Editing a Minibinder Against a SpoU-Type Methyltransferase

The surface this binder covers is made largely of loops, with parts of strands and helices, and it mixes nonpolar side chains, charged groups and exposed backbone. It belongs to a tRNA/rRNA methyltransferase SpoU type domain-containing protein from Coriobacteriia. The binder is a 63-residue miniprotein with two helices.

Target sequence: MQVKPYAYASLDDVVEAAGQGPALVLVLDHVTDEGNFGAIVRSAEVVGAAGVVIPKVRAAGVGVGAYKTSAGAVLHLPIAQVSNLAAALGRLKEAGFWAAGGTEHAEQDLWHAPLEGRLALVVGSEGEGISRLVREKCDFECRLPQRGRVESLNVAQAATALCYEWLRRTMAGGADE

Starting binder: QESAEERKLERIAIHTDNMAMVGSSMREQLEDADDPEERKQIRKILRKLEKKFEEWMKKILAQ

Predicted complex (target, then binder):
Amino acid sequence: MQVKPYAYASLDDVVEAAGQGPALVLVLDHVTDEGNFGAIVRSAEVVGAAGVVIPKVRAAGVGVGAYKTSAGAVLHLPIAQVSNLAAALGRLKEAGFWAAGGTEHAEQDLWHAPLEGRLALVVGSEGEGISRLVREKCDFECRLPQRGRVESLNVAQAATALCYEWLRRTMAGGADE
Amino acid sequence: QESAEERKLERIAIHTDNMAMVGSSMREQLEDADDPEERKQIRKILRKLEKKFEEWMKKILAQ
Repeated sequence: MQVKPYAYASLDDVVEAAGQGPALVLVLDHVTDEGNFGAIVRSAEVVGAAGVVIPKVRAAGVGVGAYKTSAGAVLHLPIAQVSNLAAALGRLKEAGFWAAGGTEHAEQDLWHAPLEGRLALVVGSEGEGISRLVREKCDFECRLPQRGRVESLNVAQAATALCYEWLRRTMAGGADE
Repeated sequence: QESAEERKLERIAIHTDNMAMVGSSMREQLEDADDPEERKQIRKILRKLEKKFEEWMKKILAQ
């Protein structure tokens, strides 16, 4: 029996997995560390995201390290590689997603941004954040409030917090009934 | 197999439902908010999403 290499999904596969109702898609911009990538994929899988979108270049992909750091989550949701993240966001928006960017510069904190419904959530690297062209495709941005002296959370920690706010709002929408 | 028009109508329905869900949620949050700055934030982003939805609708109808 031959061990197969990991098979990436297409962007269309991710959109199909999202169905027609509420869905979360993570879009990773400049996440190059395999540990951070794996941790982000783990968080996405745990909250029931429909998939993860990564660029073909300047990005971590699925390998031995990512398998371990994701606790195997890379096998449980589609991960799409795309040549152009801005174009992928445009495609997701045409599929009914709002695009949100997690940035430290945003006026709205995560609790006052609509992190719910059909949402494409963009996260960037710790050093450079989200690239300008990708930010321009975001419909809104939000930040994690900070009370301490450290400028920002690690990117995987930030992604986890944003994923759980999406989950909280999505669950709250159904909780009253 | 779906026609181009059927796919367009499906996309409109999906996005309309999503905007309605988000809008309802944001309006409920606005009703519950007491702080004027919090209310201002909620109104600002709700208006922004309404404008973006209108622009999206114009774009897809032009296709």

All structures and binding effects here are computed, and experiments would be needed to confirm them.

The binder's first helix runs past the target's Gln20, Arg118, Gly96 and Pro114, and its second returns past His112, Phe140, Trp98 and Asp139. Each step edits the best design so far and is compared with it. Edited residues always belong to the binder, and the residues they touch to the target.

Step 1 changes Met26, which rests against the target's Pro114, to Asn. The variant is predicted to bind worse. Asn only grazes Pro114, Glu116 and Arg169, and binder Trp56 loses its hydrogen bond to the Lys93 backbone. A short polar side chain probably covers the nonpolar proline ring poorly.

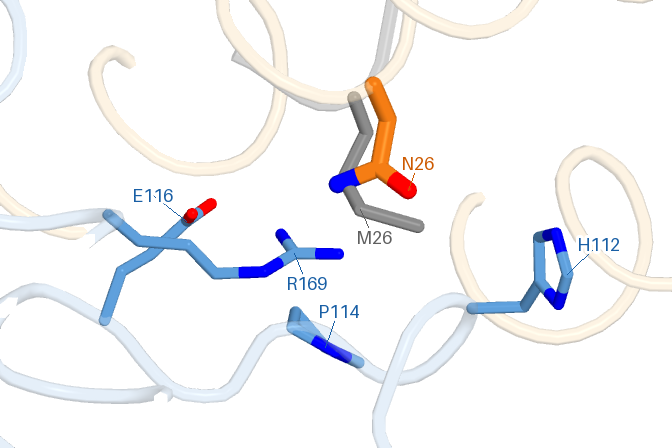
Met26 to Asn, with the old side chain gray, the new one orange, and target His112, Pro114, Glu116 and Arg169 blue. Throughout, dashed lines are the polar contacts of just the one model drawn; a bond that most other predictions lack is treated as absent in the text.

Step 2 changes the same Met26, on Pro114, to Trp. This is expected to hurt badly. Trp reaches Gln108, Ala113, Pro114 and Phe140, but binder Val22, Gln29 and Glu38 each lose a contact. The bulky ring seems to make room at its neighbors' expense, and Met stays.

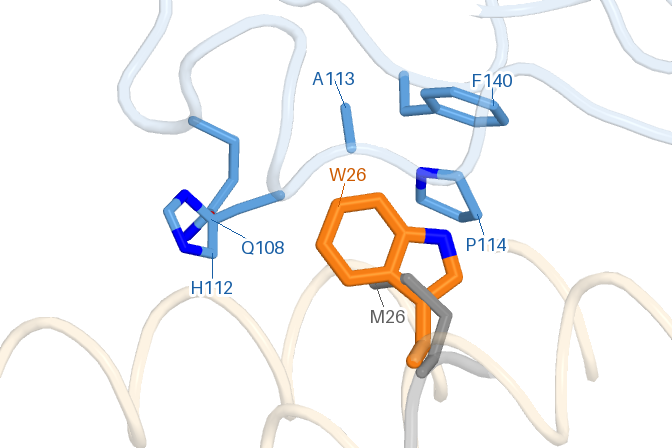
Met26 to Trp near target Gln108, Ala113, Pro114 and Phe140, with the old binder laid onto the new pose.

Step 3 changes Glu38 to Val. The glutamate lies against the target's His112 and hydrogen-bonds to it. The new design is predicted to bind better, so Val38 is carried forward. Val still touches His112 but cannot make the hydrogen bond, and binder Trp56 loses its bond to Lys93. A small nonpolar group may be cheaper to bury than a charge, though the contacts alone do not explain the gain.

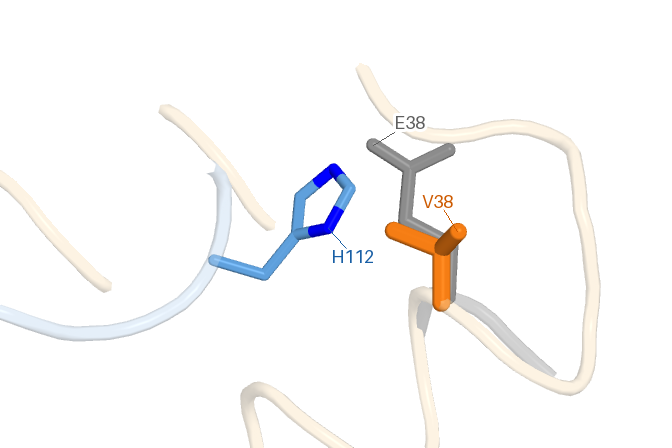
Glu38 to Val beside target His112.

In step 4 the edit is His15 to Gln. The histidine sits on the target's Gly96 and hydrogen-bonds to the backbone of Lys93 and Gly96. Predicted binding is far worse. Gln stays against Gly96 without either bond, and binder Met19, Val22 and Gln29 lose contacts too. The rigid ring may seat this helix better than a flexible amide does.

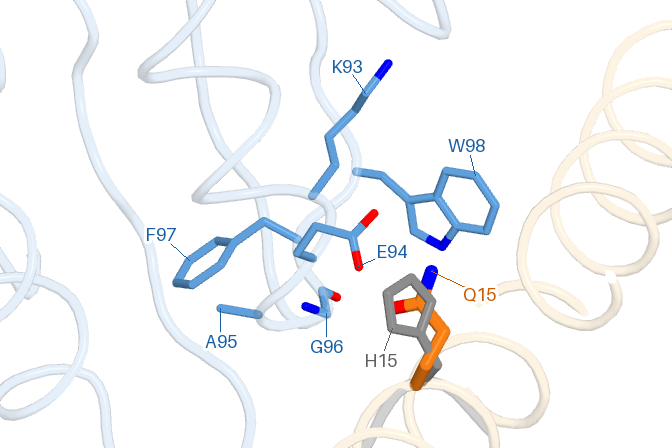
His15 to Gln along the target stretch from Lys93 to Trp98.

Step 5 changes Gln29 to Lys. The glutamine touches the target's His112 and hydrogen-bonds to Arg169 and the Trp111 backbone. The edit is expected to hurt. Lys gives up those contacts and brings a positive charge close to Arg169, while binder Val22 leaves Pro114. Repulsion between like charges is a likely cause.

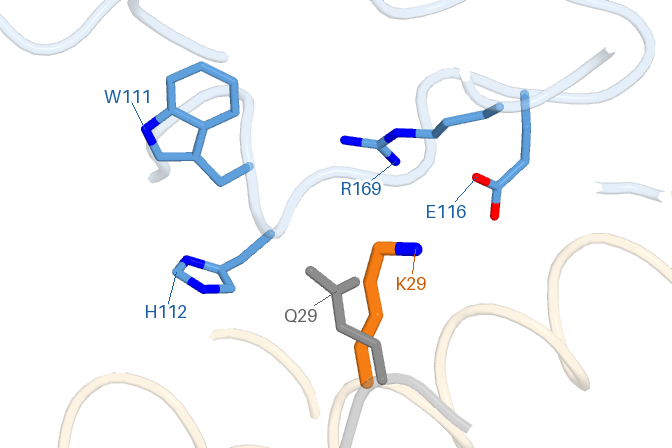
Gln29 to Lys with target Trp111, His112, Glu116 and Arg169.

Step 6 changes Asn18 to Tyr. The asparagine lies against the target's Arg118 and hydrogen-bonds to the backbone of both Gly96 and Arg118. This variant is predicted to bind far worse. It has no reliable placement on the target, so its contacts are unknown. A large ring probably cannot fit where a small amide bridges two loops.

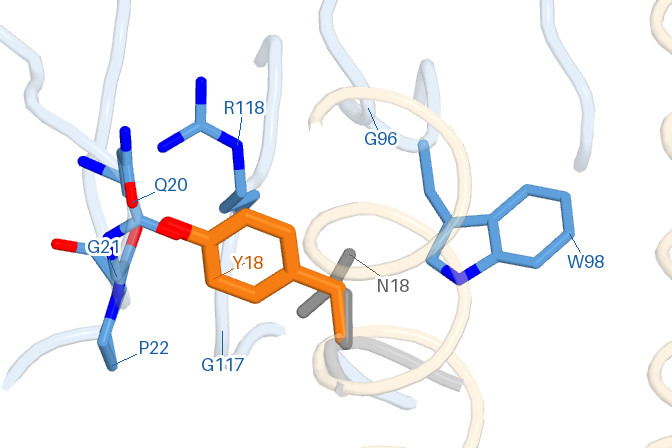
Asn18 to Tyr, laid onto the earlier design's pose, near target Gly96, Trp98, Gly117 and Arg118.

Step 7 takes Ile14, which leans on the target's Gln20 and Arg118, to Asn. The result is worse predicted binding. Asn keeps the Arg118 contact and forms a hydrogen bond to Gln20. That bond apparently does not repay the loss of nonpolar contact with the carbon stems of these polar residues.

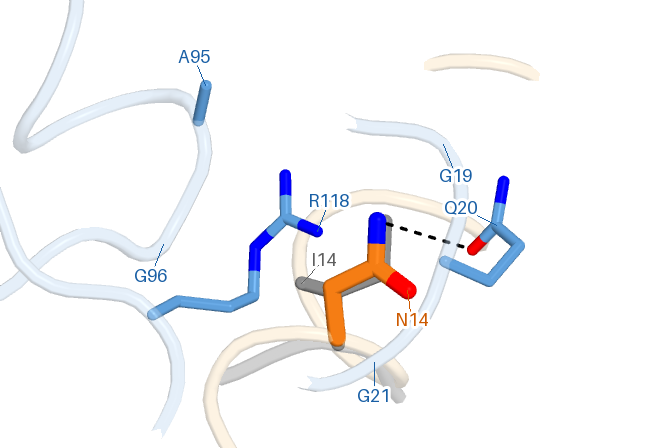
Ile14 to Asn near target Gln20, Gly96 and Arg118.

Step 8 changes Trp56 to Phe. In the best design so far, this tryptophan only brushes the target's Glu94. The swap is expected to hurt. Phe brushes Glu94 in the same way, while binder Met19 loses contact with Trp98. The local contacts offer no clear explanation.

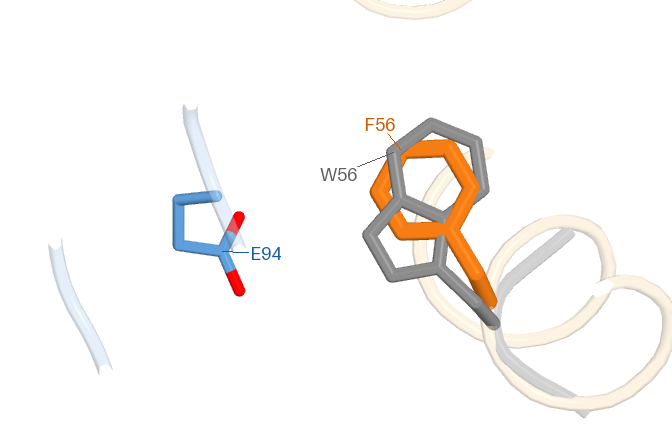
Trp56 to Phe beside target Glu94.

Step 9 combines Asn18 to Gln, Ile45 to Ser and Phe53 to Trp. Asn18 bridges the target's Gly96 and Arg118, Ile45 covers Pro114 and Phe140, and Phe53 meets Trp98. Together the edits are expected to hurt greatly. Gln18 keeps the backbone bond to Arg118 and touches Trp98 and Gly117, but loses Gly96. Ser45 trades nonpolar contact for hydrogen bonds to Gln108 and the His112 backbone, and Trp53 hardly reaches Trp98. Any of these could contribute.

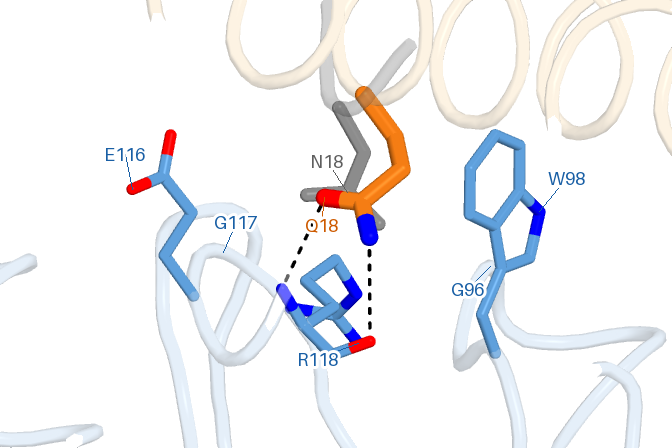
Asn18 to Gln with target Gly96, Trp98, Gly117 and Arg118.

Step 10 changes Arg11 to His, Ile42 to Leu and Leu49 to Ile. Arg11 forms a salt bridge with the target's Glu94, Ile42 touches His112, and Leu49 touches Trp98. The design is predicted to bind much worse. The salt bridge disappears, and although Leu42 and Ile49 keep their partners, binder Met21, Lys48 and Phe53 lose theirs. The lost charge pair or the altered branching may be responsible, but the effects cannot be separated.

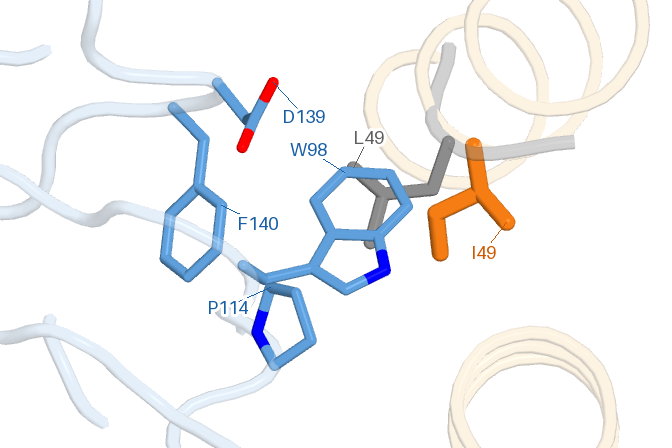
Leu49 to Ile among target Trp98, Pro114, Asp139 and Phe140.

Step 11 brings Met26 to Leu, Ile45 to Leu and Trp56 to Arg. Met26 rests on the target's Pro114, Ile45 covers Pro114 and Phe140, and Trp56 skims Glu94. This set is expected to help, and all three edits join Val38 in the best design so far. Both leucines preserve the nonpolar contacts, with Leu45 also reaching Gln108. Arg56 lies against Lys93 and Trp98, hydrogen-bonds to the Phe97 backbone and forms a salt bridge with Asp139. Its long stem and charged tip seem well matched to this spot, although the credit belongs to the set.

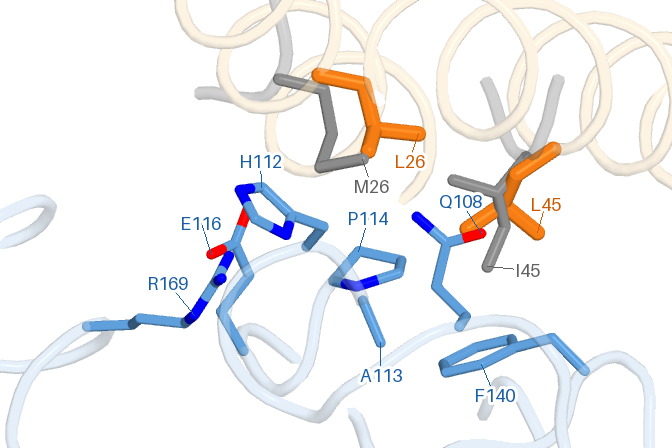
Ile45 to Leu and Met26 to Leu around target Gln108, Pro114 and Phe140.

Step 12 changes Met21, which touches the target's Pro22, to Trp. The variant is predicted to bind worse. Trp meets the same proline and gains no other partner, while binder Leu49 loses Phe140. The extra bulk may shift the binder slightly.

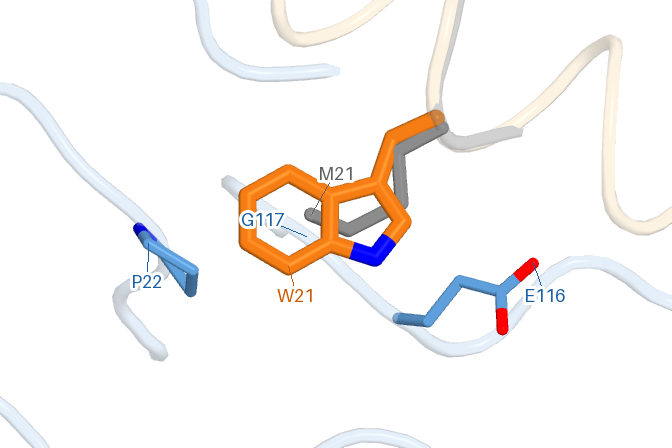
Met21 to Trp near target Pro22, Glu116 and Gly117.

Step 13 combines Arg11 to Glu, Leu49 to Tyr and Arg56 to Lys. Arg11 now only grazes the target's Glu94, Leu49 sits on Trp98 and Phe140, and Arg56 engages Lys93, Phe97, Trp98 and Asp139. Predicted binding is far worse, and the complex cannot be modelled with confidence. A negative charge near Glu94, crowding at position 49 and loss of the Arg56 contacts are all possible causes.

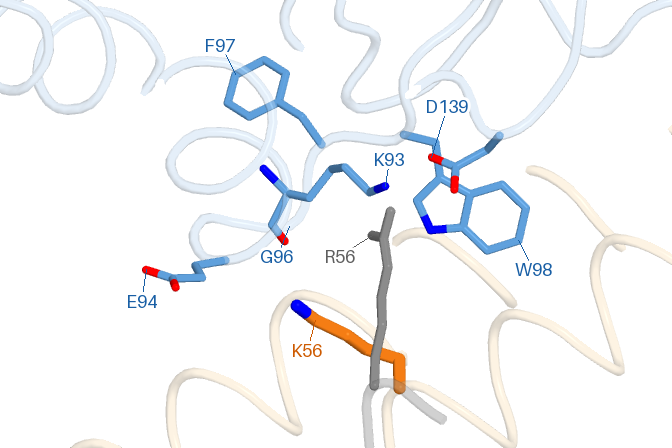
Arg56 to Lys with target Lys93, Phe97, Trp98 and Asp139.

Step 14 changes Leu45, nestled against the target's Gln108, Pro114 and Phe140, to Ser. This is expected to hurt severely. As in step 9, Ser hydrogen-bonds to Gln108 and the His112 backbone but leaves Pro114 and Phe140. Binder Met19 and Leu26 also lose contacts. Because the edit comes alone, it suggests that nonpolar cover here is worth more than those bonds.

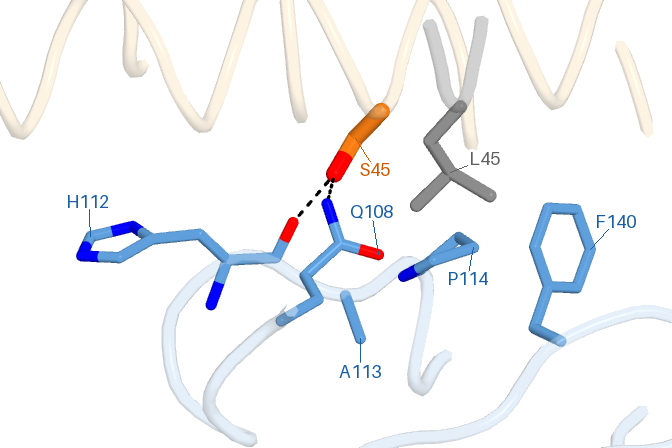
Leu45 to Ser among target Gln108, His112, Pro114 and Phe140.

Step 15 takes Arg11, in marginal contact with the target's Glu94, to Lys. Predicted binding is essentially unchanged, and Arg stays. Lys finds no lasting partner, while binder Ser25 gains a hydrogen bond to Arg169. Exchanging one positive side chain for another probably matters little at this edge.

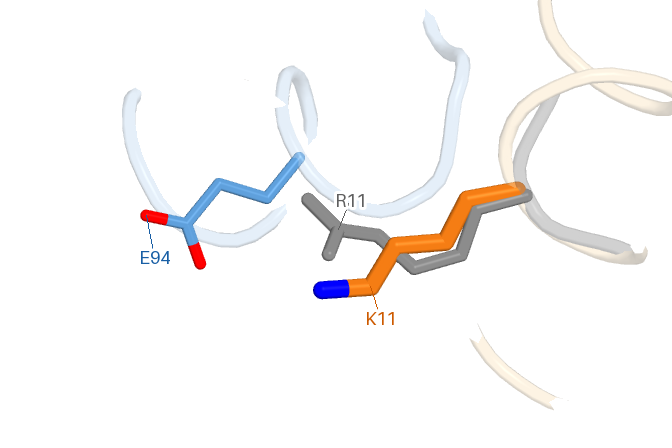
Arg11 to Lys near target Glu94.

Step 16 changes Ile42, which lightly touches the target's Gln108 and His112, to Thr. The design is predicted to bind better, and Thr42 is kept. Thr itself only skims Gln108, but binder Gln29 now lies against His112 and hydrogen-bonds to its backbone. The smaller, more polar residue may let that loop settle against the first helix.

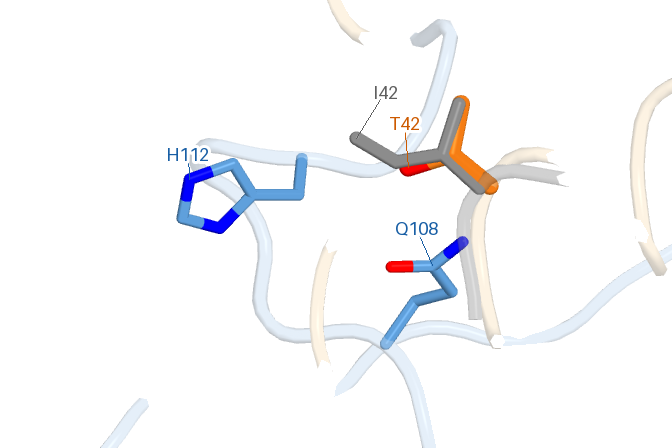
Ile42 to Thr beside target Gln108 and His112.

Step 17 changes Ile14 to Phe, Leu26 to Lys and Leu45 to Phe. Ile14 contacts the target's Gln20 and Arg118, both leucines contact Pro114, and Leu45 also meets Phe140. The combination is expected to hurt greatly. No dependable binding arrangement emerges. Larger rings and a charge beside Pro114 could each spoil the fit, but none can be singled out.

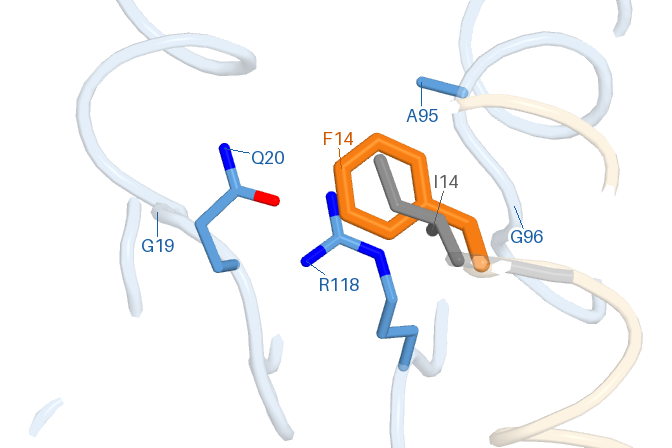
Ile14 to Phe near target Gln20, Ala95, Gly96 and Arg118.

Step 18 brings Glu10 to Ile, His15 to Gln and Thr16 to Asp. Glu10 grazes the target's Gln20, His15 sits on Gly96 and now bonds to the Glu94 backbone, and Thr16 has no regular partner. This variant is predicted to bind far worse. Positions 10 and 16 gain nothing, while Gln15 bonds to the backbone of Lys93 and Glu94. Binder Met19 and Phe53 both leave Trp98. The echo of step 4 suggests that histidine's shape matters beyond its hydrogen bonds, though Asp may also weaken the helix.

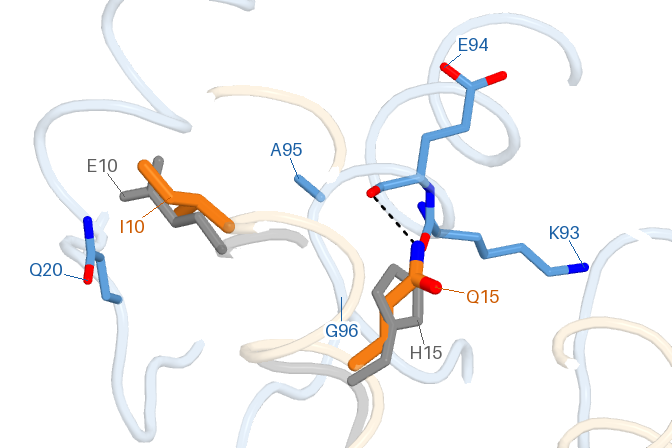
His15 to Gln and Glu10 to Ile with target Gln20, Lys93, Glu94 and Gly96.

Step 19 combines Ile14 to Val, Leu45 to Gln and Leu49 to Tyr. Ile14 leans on the target's Gln20 and Arg118, Leu45 on Pro114 and Phe140, and Leu49 on Trp98 and Phe140. The edits are expected to hurt badly. Val14 keeps the same partners, but Gln45 turns to Gln108. Tyr49 spans Trp98, Pro114 and Phe140, while binder Met19 and Phe53 lose Trp98. A polar residue at position 45 is again a plausible cause, as is crowding by the tyrosine.

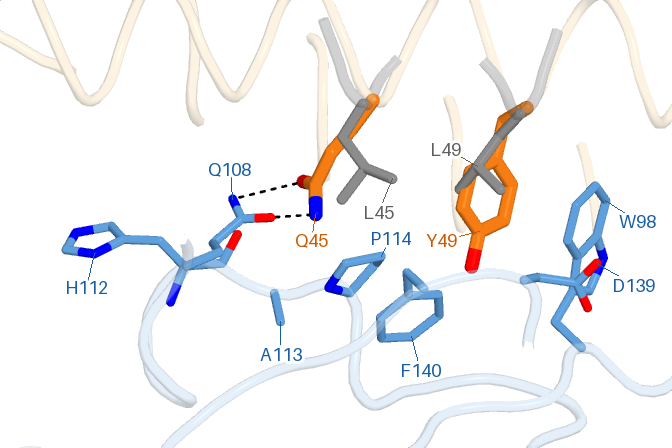
Leu49 to Tyr and Leu45 to Gln among target Trp98, Gln108, Pro114 and Phe140.

The best design overall is the one from step 16, carrying Met26 to Leu, Glu38 to Val, Ile42 to Thr, Ile45 to Leu and Trp56 to Arg. It is predicted to bind far better than the starting design, and its interface is modelled with confidence.

Final binder: QESAEERKLERIAIHTDNMAMVGSSLREQLEDADDPEVRKQTRKLLRKLEKKFEERMKKILAQ

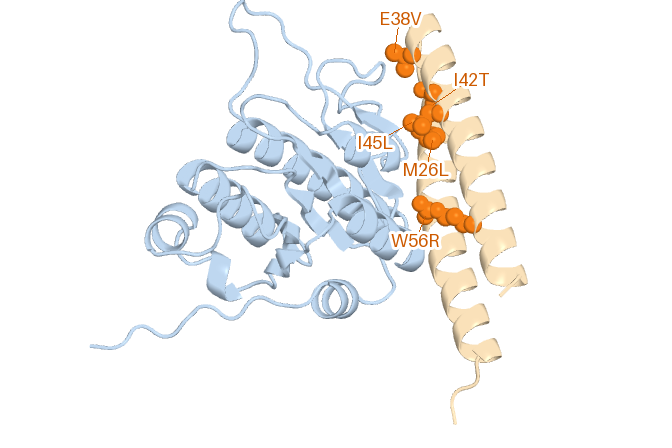
The final complex, with the target pale blue, the binder pale orange and the side chains that differ from the start as orange spheres.

Against this target, the predictions favor a nonpolar center over its Trp98, Pro114 and Phe140, supplied by binder Met19, Val22, Leu26, Leu45, Leu49 and Phe53. Medium-sized nonpolar side chains suit positions 26 and 45. Polar replacements fare poorly at both, even when they add hydrogen bonds. Nearer the edge, the predictions prefer Ile to Asn at binder position 14, Val to Glu at 38 and Thr to Ile at 42.

Around that center, they favor polar groups that fit the target's exposed backbone: binder His15 beside Gly96, Asn18 between Gly96 and Arg118, and a neutral Gln29 at His112. Binder Arg56, favored as part of a set, adds a backbone bond and a salt bridge to the target's Asp139. They argue against a positive charge near the target's Arg169 and against large rings at binder positions 18, 21 and 26. An edit that gains contacts of its own can still lower predicted binding when the rest of the interface loses its fit.